Side chain swaps in a nanobody against a Caulobacter DUF3297 protein

The target is a DUF3297 family protein from an unclassified Caulobacter, or possibly one domain of it: MSDTPPDRLSVDPKSPFHDEAVLARGVGVRFKGEEKTNVEEYCVSEGWVRLAVGKKVDRNGNALTVKLQGPVEPYFEDIQQA

The starting nanobody, numbered sequentially along its chain, is: QVQLQESGGGLVQAGGSLRLSCAASGGALSLYNMGWFRQAPGKEREFVAASGRSGRRTYYADSVRGRFTISRDNAKNTVYLEMNSLKPEDTAVYYCAATTDLSTRPTSEDDYYFWGQGTQVTVSS

In silico complex, binder last:
């Protein structure tokens, strides 16, 4: 009954790290100790997030992203934080 | 990829109620953070309400808190905005918006990638 999201998660349905059950719970991300929005993918063990770059998308409607290195703390939005 | 279509707008007297619907196709709403925005003539588009992907976190602009309720119906792949105690200043085109991003506060319009065409709500005094 873990209250911690998986080590790696992607919103991209073509990714092997896409997990609908996990995503449907609502997942927030702290990056370098701060709440981060526009996160398309993260990996805790490798220490990175992939962020959408503004409103720009490729021709398939996928957000353009940038990858940033640093400490990642994902959490489920349905679990209260103190 | 997801396409959004608003409906339920119209003309209503002040103090009245409307329910807006946002039907989605091409994607399951359970995978999207959803929002409602509105734009009155001559004004910038402003945030109204948002629902986190799970439906457990909702957010409201101060101007609508206590009067509007955002909700989801997974069986119909639709998000709703129930509007009560309507005022003339609620008159606007209302837009449904969606994003797949991981986010705890999807209140900024710049975070939403998919938008409907809008539905007009007019509140007469």
């Amino acid at each position: 009954m873990s209250d911690t999201p998986p080590d790696r998660l992607s919103v991209d349905p073509k990714s092997p790290f896409h997990d609908e059950a996990v995503l449907a719970r609502g997942v927030g991300v702290r990056f370098k100790g701060e709440e981060k929005t526009n996160v398309e993918e993260y990996c805790v063990s490798e220490g990175w997030v992939r962020l959408a770059v503004g409103k720009k998308v490729d021709r398939n409607g996928n957000a353009l992203t940038v990858k940033l290195q640093g400490p990642v703390e994902p959490y489920f939005e349905d679990i209260q934080q103190a | 990829q997801v396409q959004l279509q608003e409906s339920g707008g119209g003309l209503v007297q002040a103090g009245g109620s409307l329910r807006l619907s946002c039907a989605a196709s091409g994607g399951a709403l359970s995978l999207y953070n959803m929002g409602w925005f509105r734009q009155a003539p001559g004004k910038e588009r402003e945030f109204v309400a948002a629902s986190g992907r799970s439906g457990r976190r909702t957010y409201y602009a101060d101007s609508v808190r206590g009067r509007f309720t955002i909700s989801r119906d997974n069986a119909k792949n639709t998000v709703y905005l129930e509007m009560n105690s309507l005022k003339p200043e609620d008159t606007a085109v209302y837009y449904c918006a969606a994003t797949t991003d991981l986010s705890t506060r999807p209140t900024s319009e710049d975070d939403y990638y998919f938008w409907g065409q809008g539905t007009q709500v007019t509140v007469s005094s």

All structures here are computed, and all effects on binding are judged from those predictions rather than measured.

Consider Arg56→Lys in the binder's CDR2, which is predicted to leave binding about the same. One long, positive side chain replaces another, and neither version settles into a reliable position on the target. The starting design remains the parent sequence.

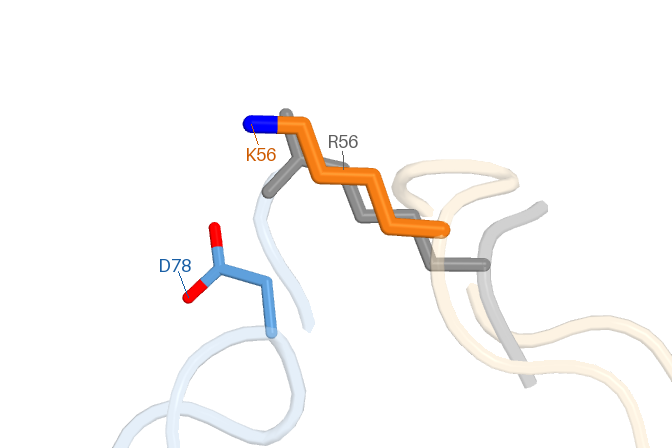
Arg56→Lys near target Asp78, with the old side chain in gray, the new one in orange and target residues in blue. Only one of the repeated predictions is pictured each time, with dashes for its possible hydrogen bonds; the description keeps to bonds found in a majority of the models.

With Ser103→Thr in CDR3, the binder outperforms the parent sequence in predicted binding. A defined complex now appears, in which Thr103 makes a backbone-to-backbone hydrogen bond with target Val27 and rests against target Thr37. Serine has the same backbone atoms, so the benefit may come from threonine's extra methyl group and its preference for an extended chain. The swap is kept.

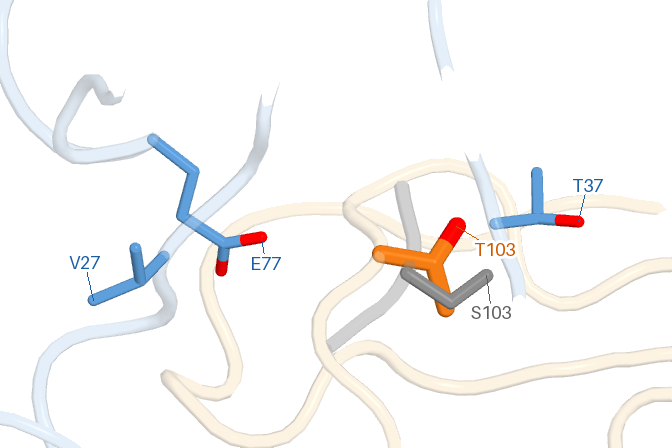
Ser103→Thr with target Val27, Thr37 and Glu77.

Judged against the parent sequence, Leu102→Ile in CDR3 confers diminished predicted binding. Leu102 nestles among target Leu9, Val11, Val27, Val29, Val39 and Tyr42, and its backbone hydrogen bonds to that of Val39. Isoleucine is similarly hydrophobic but branches closer to the backbone, and with it the docking becomes uncertain. This suggests that shape matters in this pocket. Leucine stays.

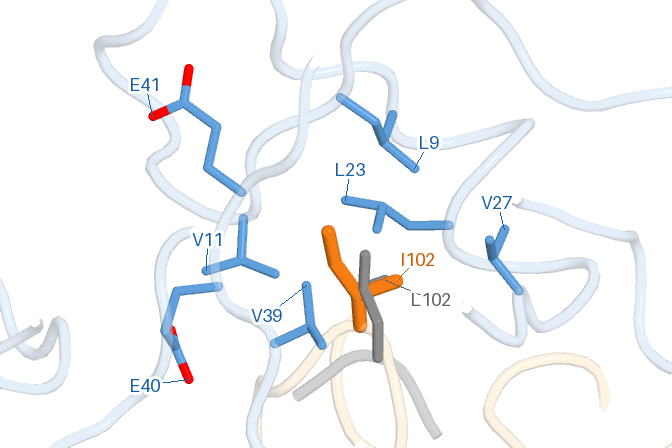
Leu102→Ile with target residues including Leu9, Val11, Val27 and Val39.

With Asp101→Trp in CDR3, the modelled binder plausibly binds the target better. Aspartate touches target Asn38 but holds its negative charge close to target Glu40. Tryptophan removes that likely repulsion and spreads a broad ring over target Thr37, Asn38, Glu40 and Ala52. The binder also shifts, bringing its Arg57 into a salt bridge with target Glu77, so the gain may not be wholly local. Trp101 joins the parent sequence.

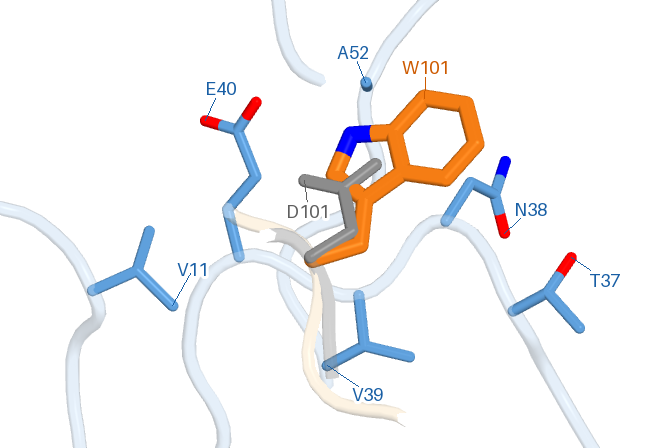
Asp101→Trp with target residues including Thr37, Asn38, Glu40 and Ala52.

Asp111→Ala in CDR3, when compared with the parent sequence, produces far looser predicted binding. Asp111 only grazes target Thr37, yet the alanine variant has no dependable binding position. So light a contact does not explain the loss, and the aspartate may instead help to shape the loop. It is retained.

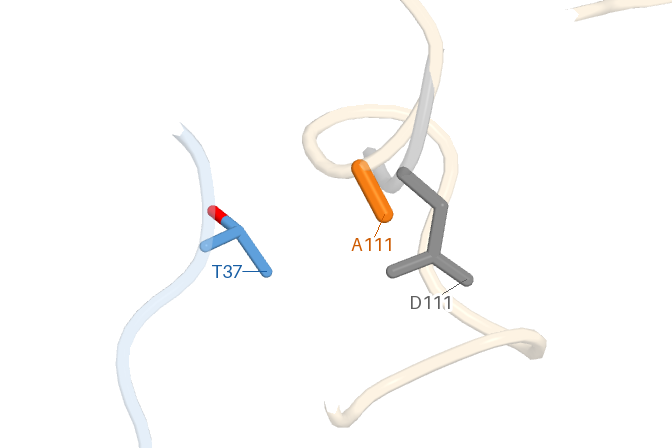
Asp111→Ala with target Thr37.

The expected consequence of Thr100→Arg in CDR3 is strengthened binding. Both side chains lean on target Val11, but the longer arginine also hydrogen bonds to target Asn62 and the backbone of Gly61. Meanwhile, binder Tyr113 and Phe114 come to rest on target Val57, and Tyr113 gives up a hydrogen bond to the backbone of target Lys55. Which changes supply the gain is uncertain. Arg100 is carried forward.

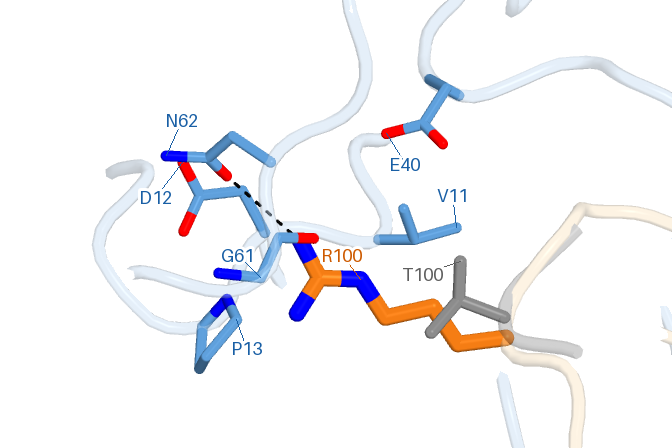
Thr100→Arg with target residues including Val11, Gly61 and Asn62.

Consider next Arg100→Asn, which tends to leave predicted binding alone. Asparagine keeps the contact with target Val11 but loses the hydrogen bonds to Gly61 and Asn62, while binder Tyr113 returns from target Val57 to the backbone of Lys55. Arginine's hydrogen bonds therefore seem dispensable, and the contacts do not explain why threonine does less well than either. The parent sequence keeps arginine.

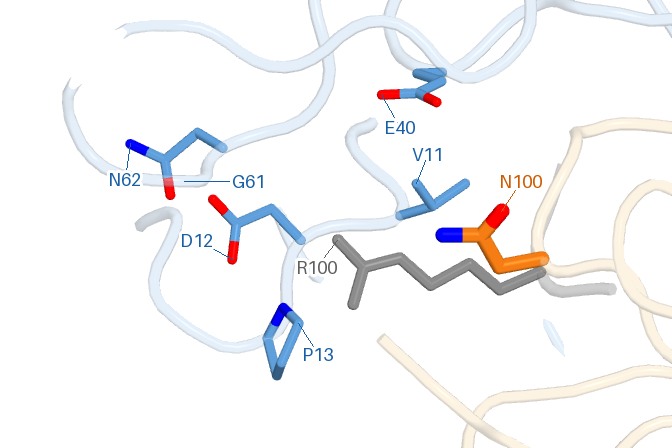
Arg100→Asn with target residues including Val11, Gly61 and Asn62.

With Leu102→Tyr in place, the binder is predicted to underperform the parent sequence by a wide margin. Leucine's fit in the hydrophobic pocket gives way to a complex with no settled arrangement. A rigid ring tipped with a hydroxyl is probably too bulky for the space among target Leu9, Val11, Val29 and Val39. The swap is dropped.

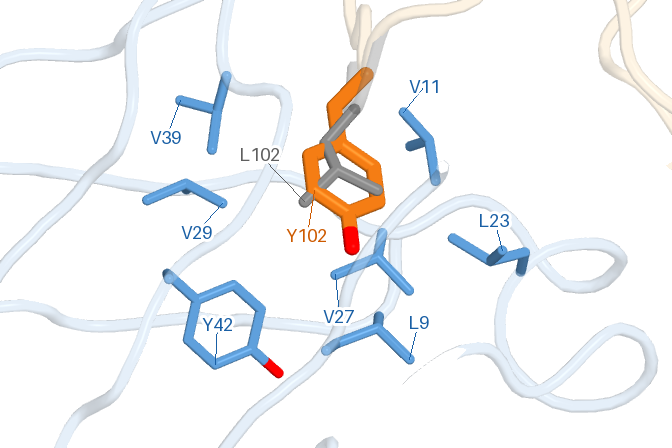
Leu102→Tyr with target residues including Leu9, Val11, Val29, Val39 and Tyr42.

Judged against the parent sequence, Ser30→Phe in CDR1 together with Arg100→Ile confers greatly diminished predicted binding. Phe30 reaches target Glu20, where serine has no lasting contact, but Ile100 only brushes target Val11 and cannot make arginine's hydrogen bonds. The binder shifts, and its Tyr59 leaves target Glu77. Since asparagine does without those hydrogen bonds too, their loss is an unlikely explanation by itself. Neither swap can be singled out, and neither is kept.

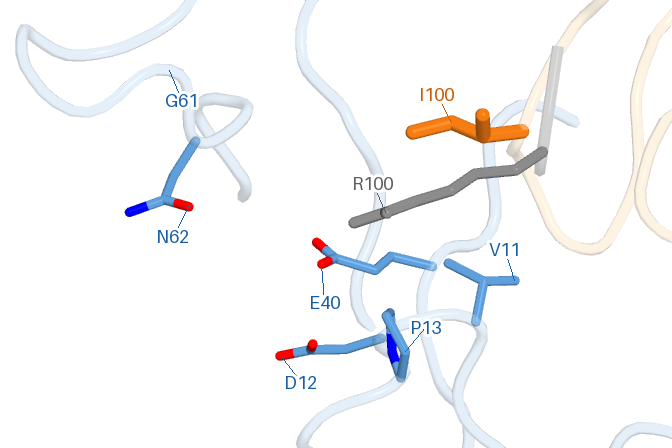
Arg100→Ile with target residues including Val11, Gly61 and Asn62.

With both Leu102→Tyr and Tyr112→Asp in CDR3, the binder plausibly binds far worse in the prediction. Leu102 in its pocket and Tyr112 at the edge of target Lys55 are replaced, and no reliable complex forms. Tyr102 alone causes a large loss, so we learn only that Asp112 does not rescue it. Both are discarded.

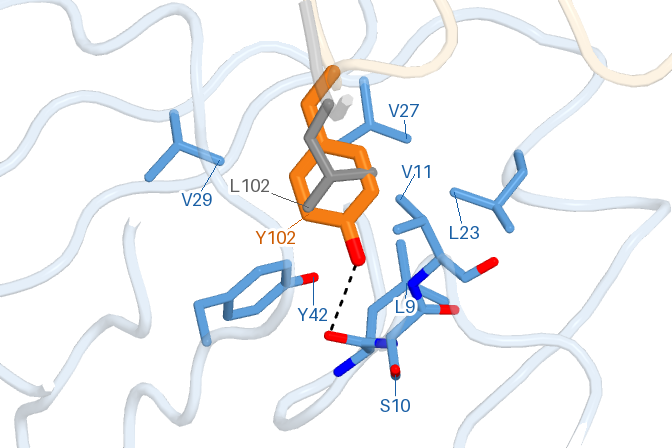
Leu102→Tyr, from the double variant, with target residues including Leu9, Val11, Val29 and Tyr42.

Trp101→Ile, when compared with the parent sequence, produces much looser computed binding. Isoleucine still touches target Thr37 and Asn38, but it loses tryptophan's packing on Glu40 and Ala52 and the hydrogen bond to Glu40. Binder Tyr113 takes up a hydrogen bond to Glu40 but leaves target Lys55 and Val57. An uncharged side chain is apparently not enough here, and tryptophan's breadth and ring NH probably matter. Trp101 stays.

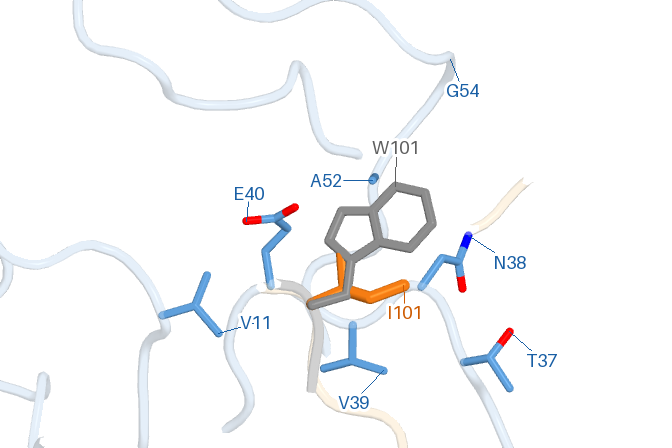
Trp101→Ile with target residues including Thr37, Asn38, Glu40 and Ala52.

The predicted consequence of Glu109→Pro in CDR3 is essentially preserved binding. Glutamate only skims target Lys55, and proline makes no persistent contact, while binder Arg100 gains a salt bridge with target Glu40. This peripheral position seems to tolerate losing its charge and stiffening its backbone. With no clear gain, the parent sequence stands.

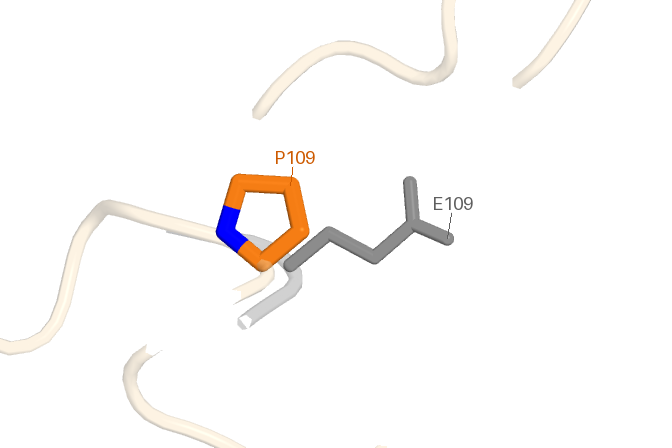
Glu109→Pro, with no target residue close enough to be drawn.

Now consider Leu102→Ser, which is expected to worsen binding greatly. The model can no longer place the binder with confidence. Small, polar serine would leave the hydrophobic pocket around target Val11 and Val39 largely empty. Together with isoleucine and tyrosine, it suggests that this site selects for both size and shape. Leucine is retained.

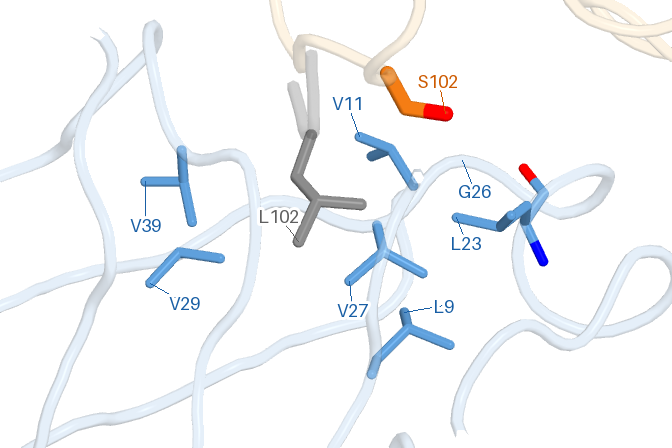
Leu102→Ser laid onto the parent sequence's pose, with target residues including Leu9, Val11, Val29 and Val39.

With Tyr59→Pro in CDR2 and Tyr112→Arg in CDR3, the binder falls far below the parent sequence in predicted binding. Tyr59 packs against and hydrogen bonds to target Glu77, and Tyr112 lightly touches target Lys55, but neither replacement holds a contact. The binder moves, losing the hydrogen bond from its Trp101 to target Glu40, and its Thr103 and Thr104 pick up hydrogen bonds to Glu77. Proline may distort the backbone, or arginine may be repelled by Lys55, but the pair cannot separate these ideas. Both are dropped.

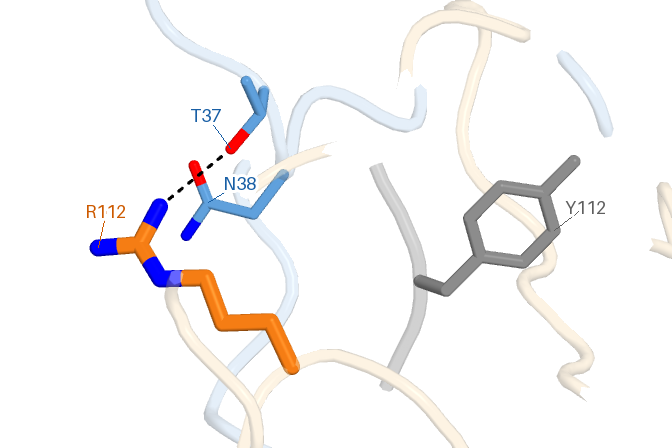
Tyr112→Arg with target Thr37 and Asn38, the old binder laid onto the new pose.

Judged against the parent sequence, Pro106→Gly in CDR3 confers weaker modelled binding. Neither residue stays in touch with the target, yet binder Arg57 and Tyr59 lose their interactions with target Glu77, and binder Arg56 approaches the likewise positive target Arg25. Proline probably restrains the loop in a useful shape that flexible glycine relaxes. Pro106 remains.

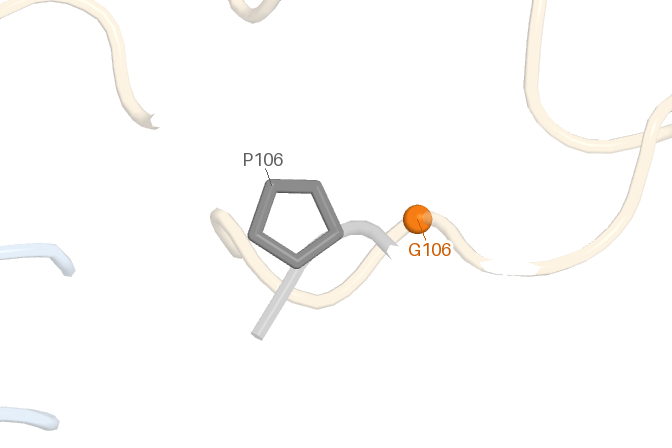
Pro106→Gly, with no target residue near enough to be shown.

With Tyr59→Met alone, the binder plausibly binds worse, according to the prediction. Methionine lacks tyrosine's ring and hydroxyl, and both the packing and the hydrogen bond with target Glu77 disappear. New links from binder Arg100 to target Glu40 and from binder Asp111 to target Thr37 apparently do not compensate. The swap is not kept.

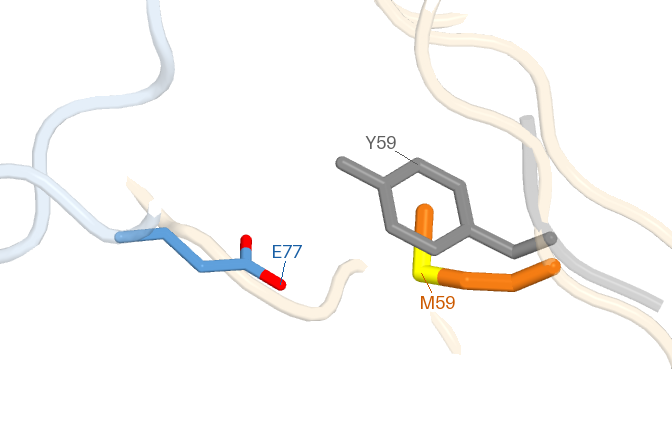
Tyr59→Met with target Glu77.

Arg56→His in CDR2 plus Tyr113→Ser in CDR3, when compared with the parent sequence, produces tighter predicted binding. Arg56 has no stable contact, whereas His56 lies against target Glu77 and Asp78 and hydrogen bonds to Glu77 through its backbone. Ser113 keeps only a trace of tyrosine's packing on target Lys55 and Val57, and binder Arg57 loses its salt bridge with Glu77. A compact histidine may seat CDR2 better, or serine may give it room to move, but neither swap is tested alone. Both are carried forward.

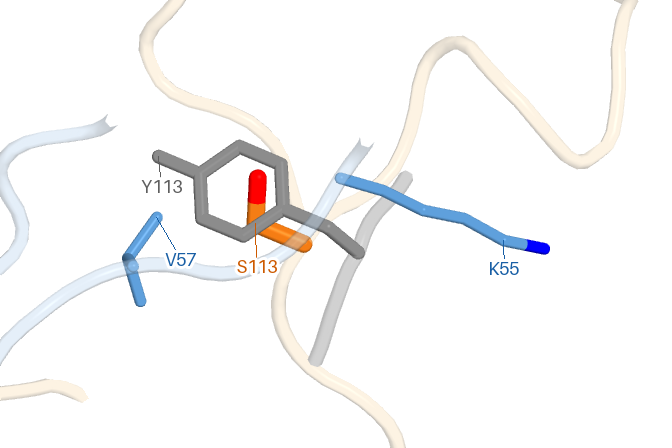
Tyr113→Ser with target Lys55 and Val57.

The computed consequence of Gly55→Met in CDR2 with Arg105→Asp in CDR3 is greatly weakened binding. Position 105 barely reaches target Thr37 with either charge. Met55 loses glycine's backbone hydrogen bond to target Glu77, and binder Arg53, Ser54 and His56 also lose hydrogen bonds to that residue. The turn may need glycine to wrap around Glu77, although the charge reversal could contribute. Neither swap is kept.

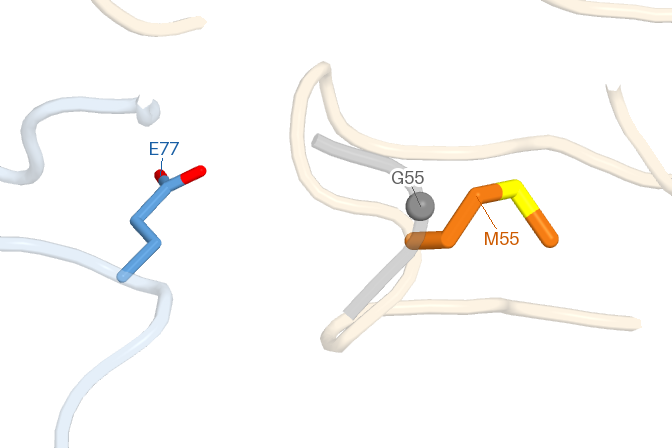
Gly55→Met with target Glu77.

The best design overall carries Arg56→His, Thr100→Arg, Asp101→Trp, Ser103→Thr and Tyr113→Ser. It has a confidently modelled interface and is predicted to bind far better than the start: QVQLQESGGGLVQAGGSLRLSCAASGGALSLYNMGWFRQAPGKEREFVAASGRSGHRTYYADSVRGRFTISRDNAKNTVYLEMNSLKPEDTAVYYCAATRWLTTRPTSEDDYSFWGQGTQVTVSS

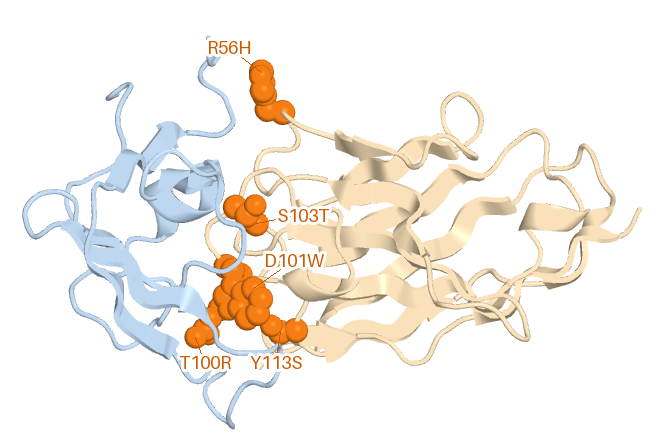
The final complex, with the target in pale blue, the binder in pale orange and side chains that differ from the start as orange spheres.

The predictions favor a binder anchored through CDR3. Leucine at 102 fills the target's pocket of Leu9, Val11, Val29, Val39 and Tyr42. Tryptophan at 101 covers target Asn38, Glu40 and Ala52 and hydrogen bonds to Glu40. Threonine at 103 continues the backbone pairing onto target Val27, and Thr104 meets target Tyr75. Position 100, against target Val11, does about equally well with arginine or asparagine.

The other favored hold is on target Glu77, which binder residues 53 to 57 surround with hydrogen bonds, mostly from their backbone, with glycine at 55 and histidine at 56. At the rim, binder Glu109 and Asp110 pair with target Lys55, although position 109 tolerates proline in an earlier parent sequence.

The predictions argue against isoleucine, tyrosine or serine at 102, and against aspartate or isoleucine at 101. They also favor keeping Tyr59, Pro106 and Asp111, since even a residue with little or no contact in the final complex may help hold the loops where the target needs them.